# Shaping a minibinder against thioredoxin

A tryptophan sits just before the active-site cysteines of thioredoxin, a small redox protein. Our target is a thioredoxin from Actinomycetes, and our binder is a helical design of 67 residues that lies across this tryptophan.

Target: MASITLDEANFESTVTSGGIVLVDFWAEWCGPCKRFGPIFEDASGKNEDIVFGKVDTESALDLATQLQIQAIPTLMAFKDGKLLFRNSGALNAAQLDSLISQVREYEPGKDEND

Starting binder: DEYERLVRGFFRFLRMALELNRDGGAREAFEQALENFRGSLDEEEYRRFYRENREEFEELVREYLDR

The predicted pose of the binder on its target:
């Protein structure tokens, strides 16, 4: 499934809907964001069981503020509503694939060790 | 004009990022946003950006980055 647009109205319901959700925070003025966008979109076609959401920080600035997005691109990964990954910077395709594999292998509750 | 829209979007994000970091981290947020925006401009647009927006840029530096 292609990526979907997220904003203040649907962000929380999407990331808490169960399953795996990846979120790309971006803006048109941001060069690295535009390089990452196609990589993110390509992954969405290869991982149709994962929700790929995009937040345009220009149109959803209040959401970006609430989430304290201080730099873009920023990628978040959620599984069953739990934030597992948050980092600024553009991933390449291999790095994104590796992240997706790690998220798929994560089992909520097993990560409670010291 | 596409250039003017990009500049407007950049400054809107930059002001938000600087405000979020008033108590620390503003310089890092400023530098990151500028680096990312600079990468989306060709050489002529880069020169135009600096020429046309220098005073606004310096005002933001004074307001958020001066110690």
């Amino acid at each position: 499934m292609a990526s979907i647009t997220l904003d203040e109205a649907n962000f929380e319901s999407t990331v808490t809907s169960g399953g795996i959700v990846l979120v790309d925070f971006w803006a048109e003025w941001c060069g690295p964001c535009k390089r990452f966008g196609p990589i993110f979109e390509d992954a969405s076609g290869k991982n149709e069981d994962i929700v790929f959401g995009k937040v345009d920080t220009e149109s959803a600035l209040d959401l970006a503020t609430q989430l304290q997005i201080q730099a873009i691109p920023t990628l978040m990964a959620f599984k069953d509503g739990k934030l597992l990954f948050r980092n600024s910077g553009a991933l390449n395709a291999a790095q994104l694939d590796s992240l997706i594999s790690q998220v798929r292998e994560y089992e909520p509750g097993k990560d409670e060790n010291d | 004009d596409e250039y003017e829209r990009l500049v407007r979007g950049f400054f809107r994000f930059l002001r938000m990022a600087l405000e979020l970091n008033r108590d620390g981290g503003a310089r890092e947020a400023f530098e990151q946003a500028l680096e990312n925006f600079r990468g989306s401009l060709d050489e002529e647009e880069y020169r135009r950006f600096y020429r046309e927006n220098r005073e606004e840029f310096e005002e933001l530096v004074r307001e958020y980055l001066d110690r």

Every structure here, and every verdict on whether binding rises, falls or holds, is computed rather than measured.

On the binder's first helix, Leu6, Phe10 and Phe13 gather around target Trp29, and the Gly9 backbone hydrogen-bonds to it. Further along, Met16, Leu20 and Asn21 meet the target between Leu61 and Gln70. From the second helix, Phe37 also touches the tryptophan, while Asn36 and Ser40 hydrogen-bond to target backbone. All substitutions are in the binder, and each variant is built on, and compared with, the best design so far.

## Phe10 to Ala, Gln32 to Ile, Ala33 to Glu

Do these three substitutions favour or disfavour binding?

Result: They strongly disfavour predicted binding, and no reliable pose emerges. Alanine removes a ring that rests on target Trp29, while positions 32 and 33 originally only graze target Ala71 and Trp29. Losing nonpolar cover and adding charge near the tryptophan could both hurt.

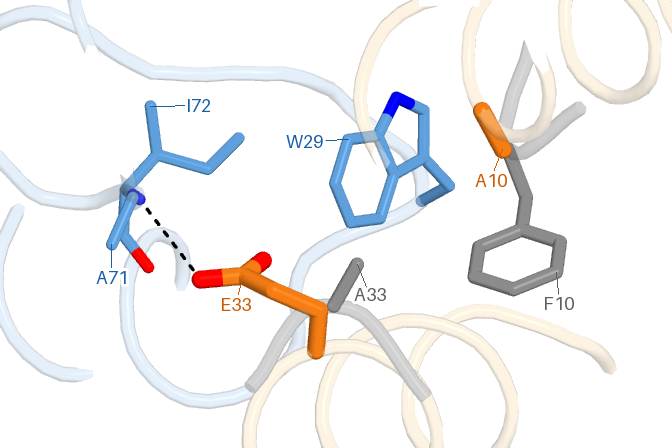
Ala33 to Glu and Phe10 to Ala near target Trp29, Ala71 and Ile72, with old side chains gray, new ones orange and target residues blue. Throughout, dashed lines are the polar contacts of just the one model drawn; the discussion ignores those that don't recur across predictions.

## Glu2 to Tyr

In which direction does Glu2 to Tyr push binding?

Result: Upward, in the prediction. Glu2, at the start of the first helix, has no lasting contact, whereas tyrosine lies against target Glu28 and hydrogen-bonds to it. A neutral donor plausibly suits that acid better than another acid does. Binder Leu20 also gains contact with target Gln70. We keep Tyr2.

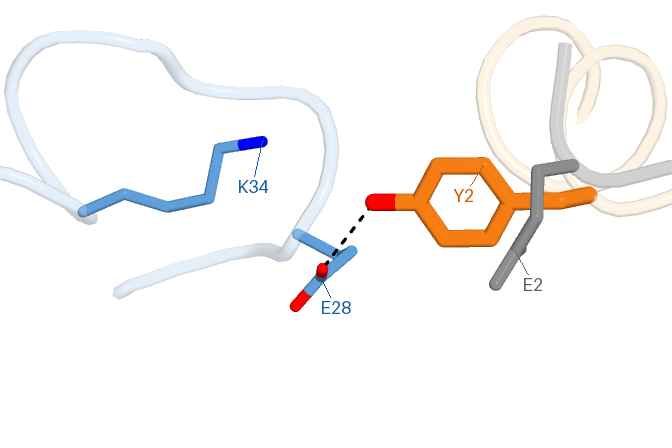
Glu2 to Tyr, with target Glu28 and Lys34.

## Met16 to Ser

Is the Met16 to Ser variant worth synthesizing for tighter binding?

Result: Probably not; predicted binding looks unchanged. Methionine rests against target Leu61, Ala64 and Thr65, while serine hydrogen-bonds to Thr65. The bond may offset the lost packing. Met16 stays.

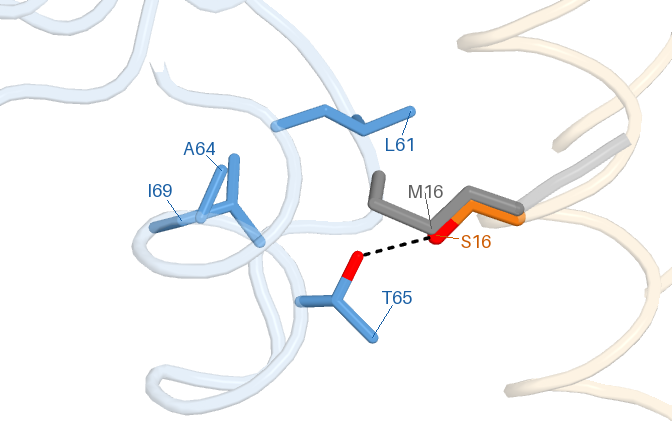
Met16 to Ser, with target Leu61, Ala64 and Thr65.

## Asp42 to Ser, Tyr50 to Leu

Does this variant gain or lose affinity?

Result: It gains predicted affinity, and both substitutions carry forward. Position 42 lies in a loop and position 50 in the third helix. Neither holds a target contact before or after, so the contacts do not explain the gain.

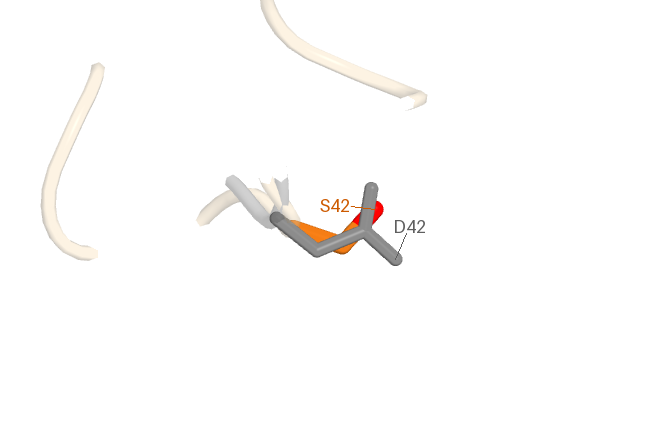
Asp42 to Ser, with no target residue close enough to draw.

## Leu6 to Glu, Phe10 to Tyr, Asn21 to Gly

Does this version improve on the best design so far?

Result: No, modelled binding declines sharply, and the binder's placement becomes uncertain. Leu6 normally touches target Glu28 and Trp29, Phe10 touches Trp29, and Asn21 hydrogen-bonds to target Gln70. Charge repulsion, a buried hydroxyl and a lost bond are all possible causes.

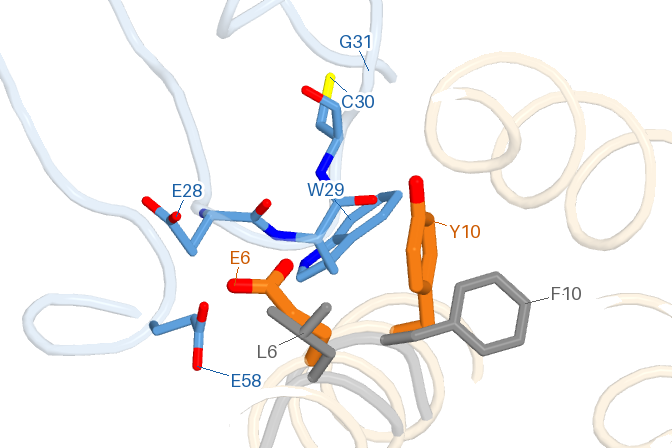
Leu6 to Glu and Phe10 to Tyr, overlaid on the earlier pose near target Glu28 and Trp29.

## Tyr2 to Lys, Phe37 to Val

Does this pair favour or disfavour binding?

Result: It heavily disfavours computed binding. Despite its positive charge, lysine fails to keep tyrosine's hold on target Glu28, and binder Leu6 loses that contact too. Val37 still touches target Trp29, but offers less surface than phenylalanine. Either substitution could be responsible.

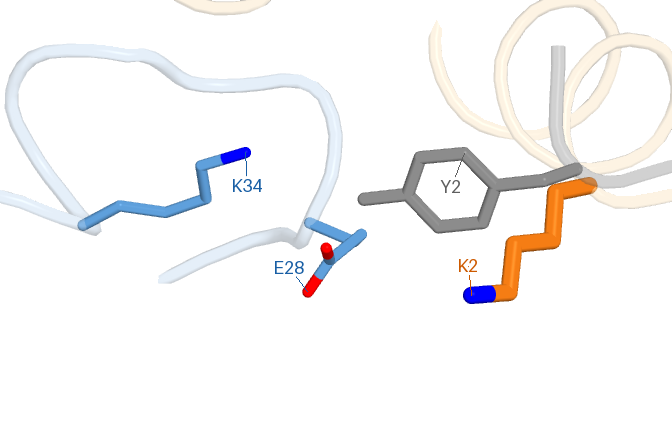
Tyr2 to Lys, with target Glu28 and Lys34.

## Arg5 to Glu, Met16 to Arg

Which way do these substitutions push binding?

Result: Far downward, by prediction. Arg5 brushes target Glu58, whereas Glu5 has no stable contact and may be repelled. Arg16 touches target Leu61 and hydrogen-bonds to Thr65, but lacks methionine's contact with Ala64. Binder Arg12 trades its bond to the backbone of target Glu58 for a salt bridge, so a new ion pair guarantees nothing.

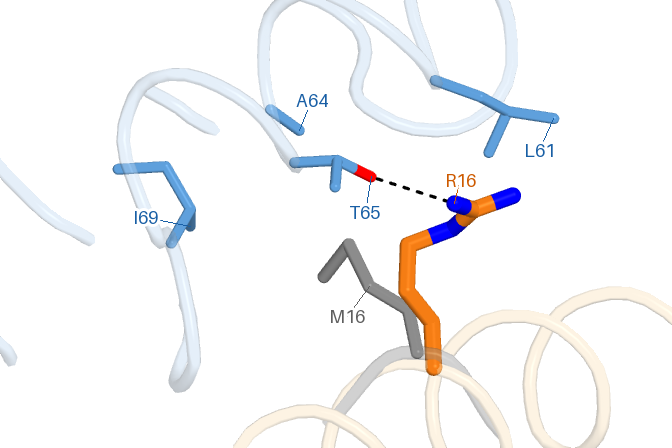
Met16 to Arg, with target Leu61, Ala64 and Thr65.

## Phe13 to Gln, Met16 to Arg, Ser40 to Met

Is this variant worth making if we want tighter binding?

Result: No, it is expected to bind far worse, and it has no dependable pose. Phe13 ordinarily spans target Trp29, Gln70, Ala71 and Ile72, a surface that polar glutamine probably covers poorly. The variant also gives up Met16 and the Ser40 hydroxyl, so the cause is unresolved.

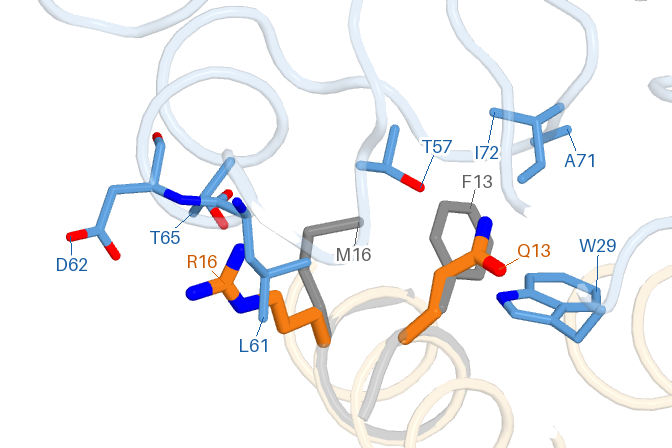
Phe13 to Gln and Met16 to Arg, overlaid on the earlier pose near target Trp29, Leu61, Thr65 and Ile72.

## Met16 to Ser

With Ser42 and Leu50 now in the binder, does Met16 to Ser gain or lose affinity?

Result: Neither; predicted affinity is about conserved. Packing against target Leu61, Ala64 and Thr65 again gives way to a hydrogen bond with Thr65, and again Met16 stays.

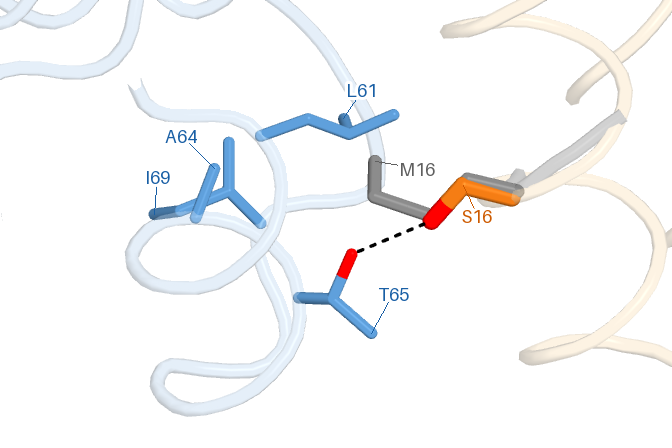
Met16 to Ser beside target Leu61, Ala64, Thr65 and Ile69.

## Phe13 to Val, Met16 to Gln

Does binding improve with this pair?

Result: No, predicted binding falls steeply, leaving no trustworthy pose. Valine is nonpolar, but probably too short to bridge target Trp29 and Ile72 as Phe13 does, and it is a poorer helix former. Glutamine in place of the methionine beside target Leu61 may contribute.

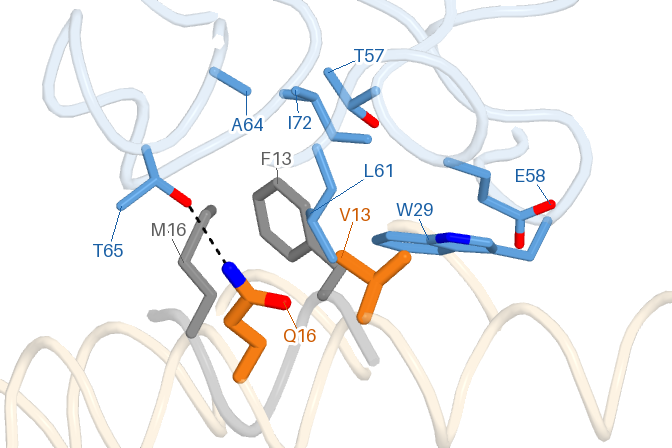
Phe13 to Val and Met16 to Gln, with target Trp29, Leu61, Thr65 and Ile72.

## Asn36 to Trp

Does Asn36 to Trp favour or disfavour binding?

Result: It disfavours modelled binding. Both residues touch target Pro32 and form a backbone-to-backbone bond with Gly31. Tryptophan adds packing against target Trp29, Ala71 and Ile72, but loses asparagine's hydrogen bond to the Ile72 backbone. That well-placed bond seems worth more than the added surface.

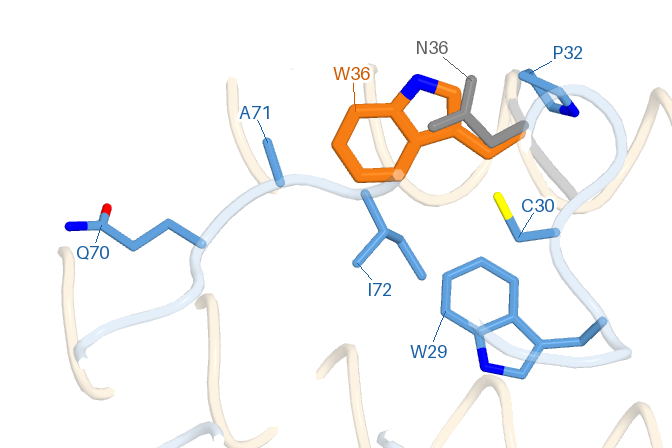
Asn36 to Trp, with target Trp29, Pro32, Ala71 and Ile72.

## Gly9 to Ala, Met16 to Arg, Ser40 to Met

In which direction does this trio move binding?

Result: Downward, as computed. Ala9 touches target Glu58 but loses glycine's bond to Trp29. Met40 lies along target Trp29, Cys30, Gly31 and Lys34, without serine's bond to the Trp29 backbone. Arg16 hydrogen-bonds to target Thr65 and the Leu61 backbone, and binder Arg12 again swaps its backbone bond for a salt bridge with target Glu58. The lost bonds may outweigh the new contacts.

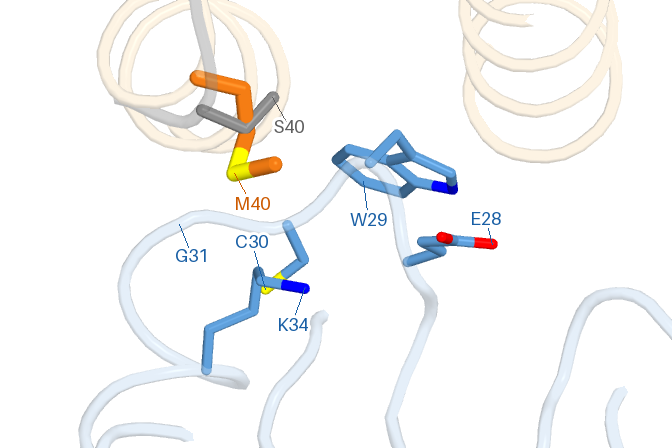
Ser40 to Met, with target Trp29, Cys30, Gly31 and Lys34.

## Phe13 to Trp

Is Phe13 to Trp worth synthesizing for a tighter binder?

Result: No, it is predicted to bind far worse. The larger ring keeps phenylalanine's partners and also reaches target Thr57 and Ile69, but binder Gly9 loses its bond to target Trp29. The extra bulk may wedge the first helix out of position.

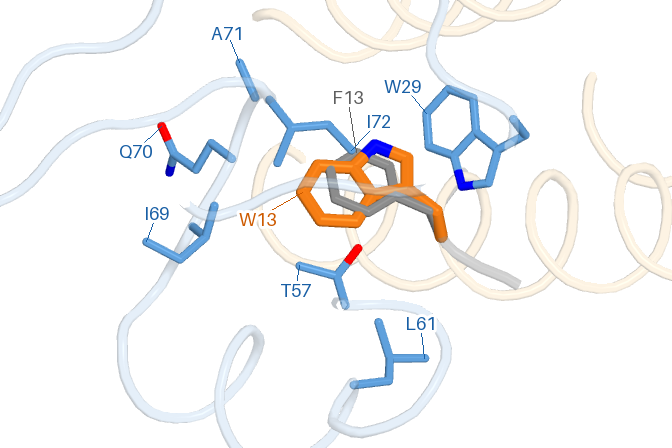
Phe13 to Trp, with target Trp29, Thr57, Ile69 and Ile72.

## Met16 to Ser, Asp23 to Arg, Phe49 to Leu

Does this combination gain or lose affinity?

Result: It gains greatly in predicted affinity, and all three substitutions carry forward. Ser16 replaces methionine's packing with a hydrogen bond to target Thr65, an exchange that is neutral alone. The gain therefore seems to need Arg23 in a loop, Leu49 in the third helix, or both. Neither position steadily touches the target before or after, so the mechanism is unexplained.

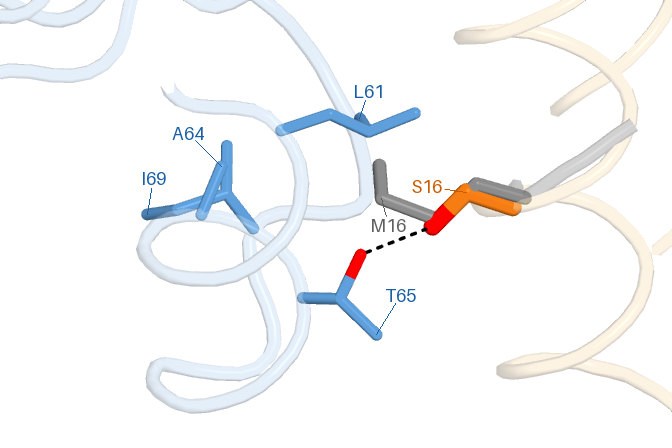
Met16 to Ser, with target Leu61, Ala64 and Thr65.

## Phe10 to Pro, Asn36 to Gln

Does this version bind better than the best design so far?

Result: No, computed binding declines severely, with no convincing pose. Proline removes a ring from target Trp29 and probably disrupts the first helix. Glutamine, a carbon longer than asparagine, may misplace the amide that bonds to the backbone of target Ile72.

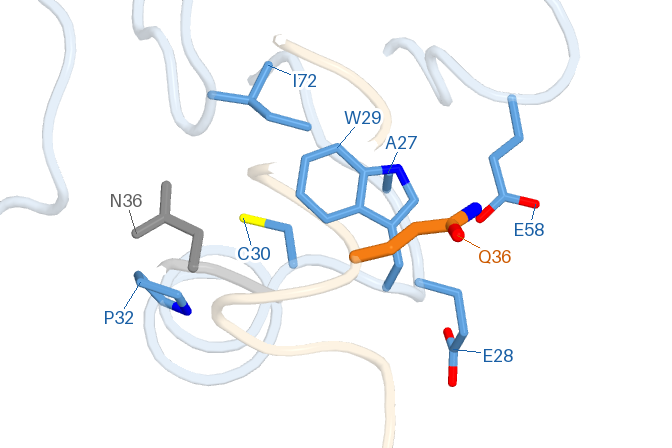
Asn36 to Gln, overlaid on the earlier pose near target Trp29, Pro32 and Ile72.

## Tyr2 to Glu, Phe10 to Ser, Ser40 to Arg

Do these substitutions favour or disfavour binding?

Result: They strongly disfavour predicted binding, and the binder cannot be placed reliably. Tyr2 holds target Glu28, Phe10 covers target Trp29, and Ser40 by now hydrogen-bonds to target Lys34 and the backbone of Trp29 and Gly31. Each replacement could hurt, and Arg40 would bring positive charge near that lysine.

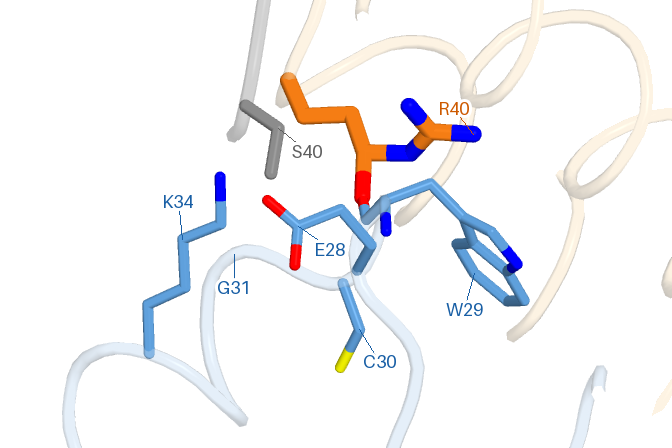
Ser40 to Arg, with target Trp29, Gly31 and Lys34.

## Phe13 to Tyr, Ser16 to Asp, Phe37 to Tyr

Where does this set push binding?

Result: Far downward in the prediction, with the pose left uncertain. Both phenylalanines rest on target Trp29, where added hydroxyls might be buried without partners. Aspartate also puts a charge where serine bonds to target Thr65. We cannot separate these effects.

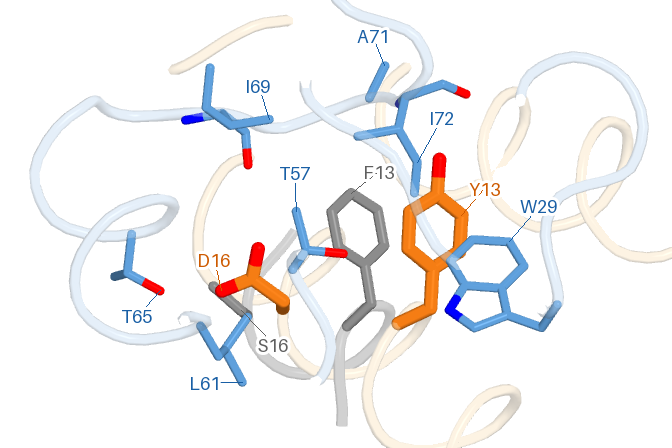
Phe13 to Tyr and Ser16 to Asp, overlaid on the earlier pose near target Trp29, Thr65 and Ile72.

## Phe10 to Leu, Ser40 to Tyr

Is this variant worth making for tighter binding?

Result: No, its expected binding is far weaker, and no clear pose appears. Leucine lacks the flat ring that Phe10 offers target Trp29, and tyrosine may be too large for serine's place against the backbone of target Trp29 and Gly31.

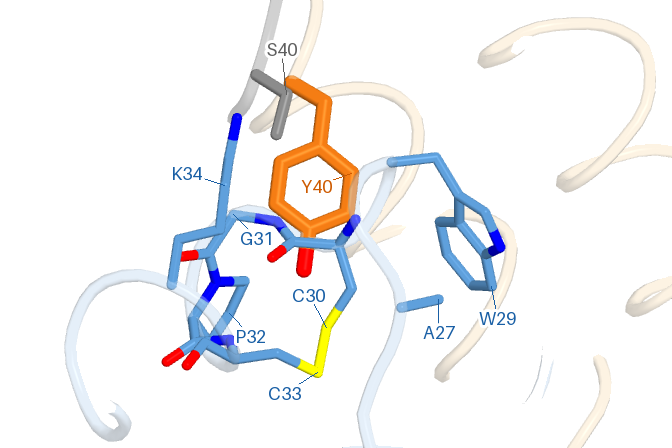
Ser40 to Tyr, overlaid on the earlier pose near target Trp29, Gly31 and Lys34.

## Leu6 to Ile, Asn36 to His

Does the binder gain or lose affinity with this pair?

Result: It suffers a large loss of predicted affinity and has no secure pose. Isoleucine branches closer to the backbone than leucine and may fit target Glu28 and Trp29 less well. Histidine may fail to reproduce asparagine's bond to the backbone of target Ile72.

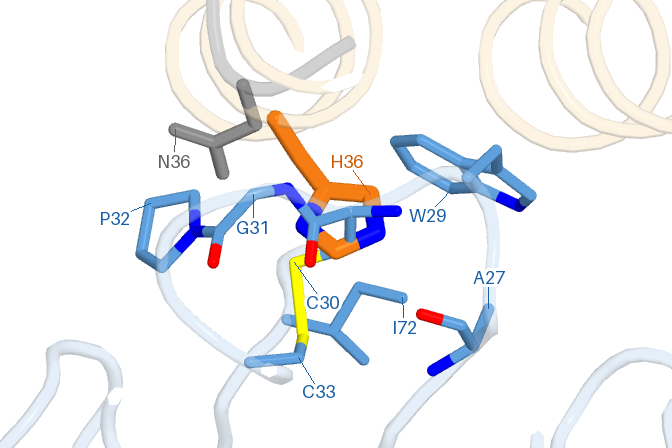
Asn36 to His, overlaid on the earlier pose near target Gly31, Pro32 and Ile72.

## What this target wants

The best design overall combines Glu2 to Tyr, Met16 to Ser, Asp23 to Arg, Asp42 to Ser, Phe49 to Leu and Tyr50 to Leu. It is predicted to bind far better than the starting design, and its interface is modelled with confidence.

Final binder: DYYERLVRGFFRFLRSALELNRRGGAREAFEQALENFRGSLSEEEYRRLLRENREEFEELVREYLDR

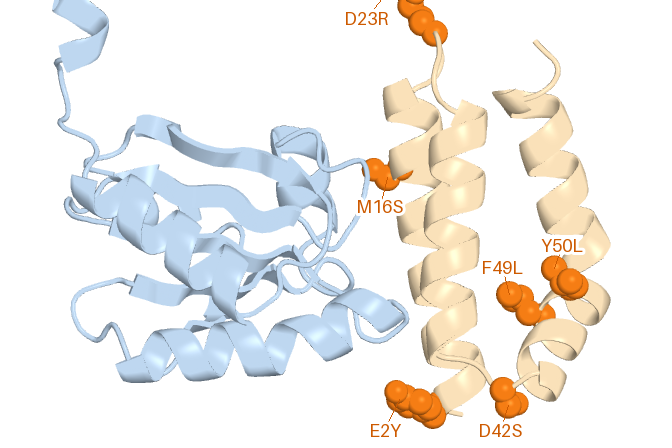
The final complex, with the target pale blue, the binder pale orange and side chains that differ from the start as orange spheres.

The predictions favour a nonpolar cradle for target Trp29, built from binder Leu6, Phe10, Phe13 and Phe37. Every variant that alters it fares far worse, although only Phe13 to Trp is tested alone.

Around the cradle, they favour well-placed hydrogen bonds: binder Tyr2 to target Glu28, a compact Asn36 to the backbone of target Gly31 and Ile72, and a small Ser40 to target Lys34 and nearby backbone. Binder position 16 accepts methionine or serine. In the final model, binder Arg5 and Arg12 engage target Glu58, and binder Ala17, Leu20 and Asn21 meet target Gln70, though their individual worth is untested. Substitutions away from the interface also deserve attention, even when contacts cannot explain their effect.

The predictions argue against shrinking the cradle or making it polar, and against enlarging binder positions 13 and 36. On the weaker evidence of combined substitutions, they also discourage arginine at 16 and bulk at 40. At this site, extra contact appears to be a poor trade for a hydrogen bond involving backbone.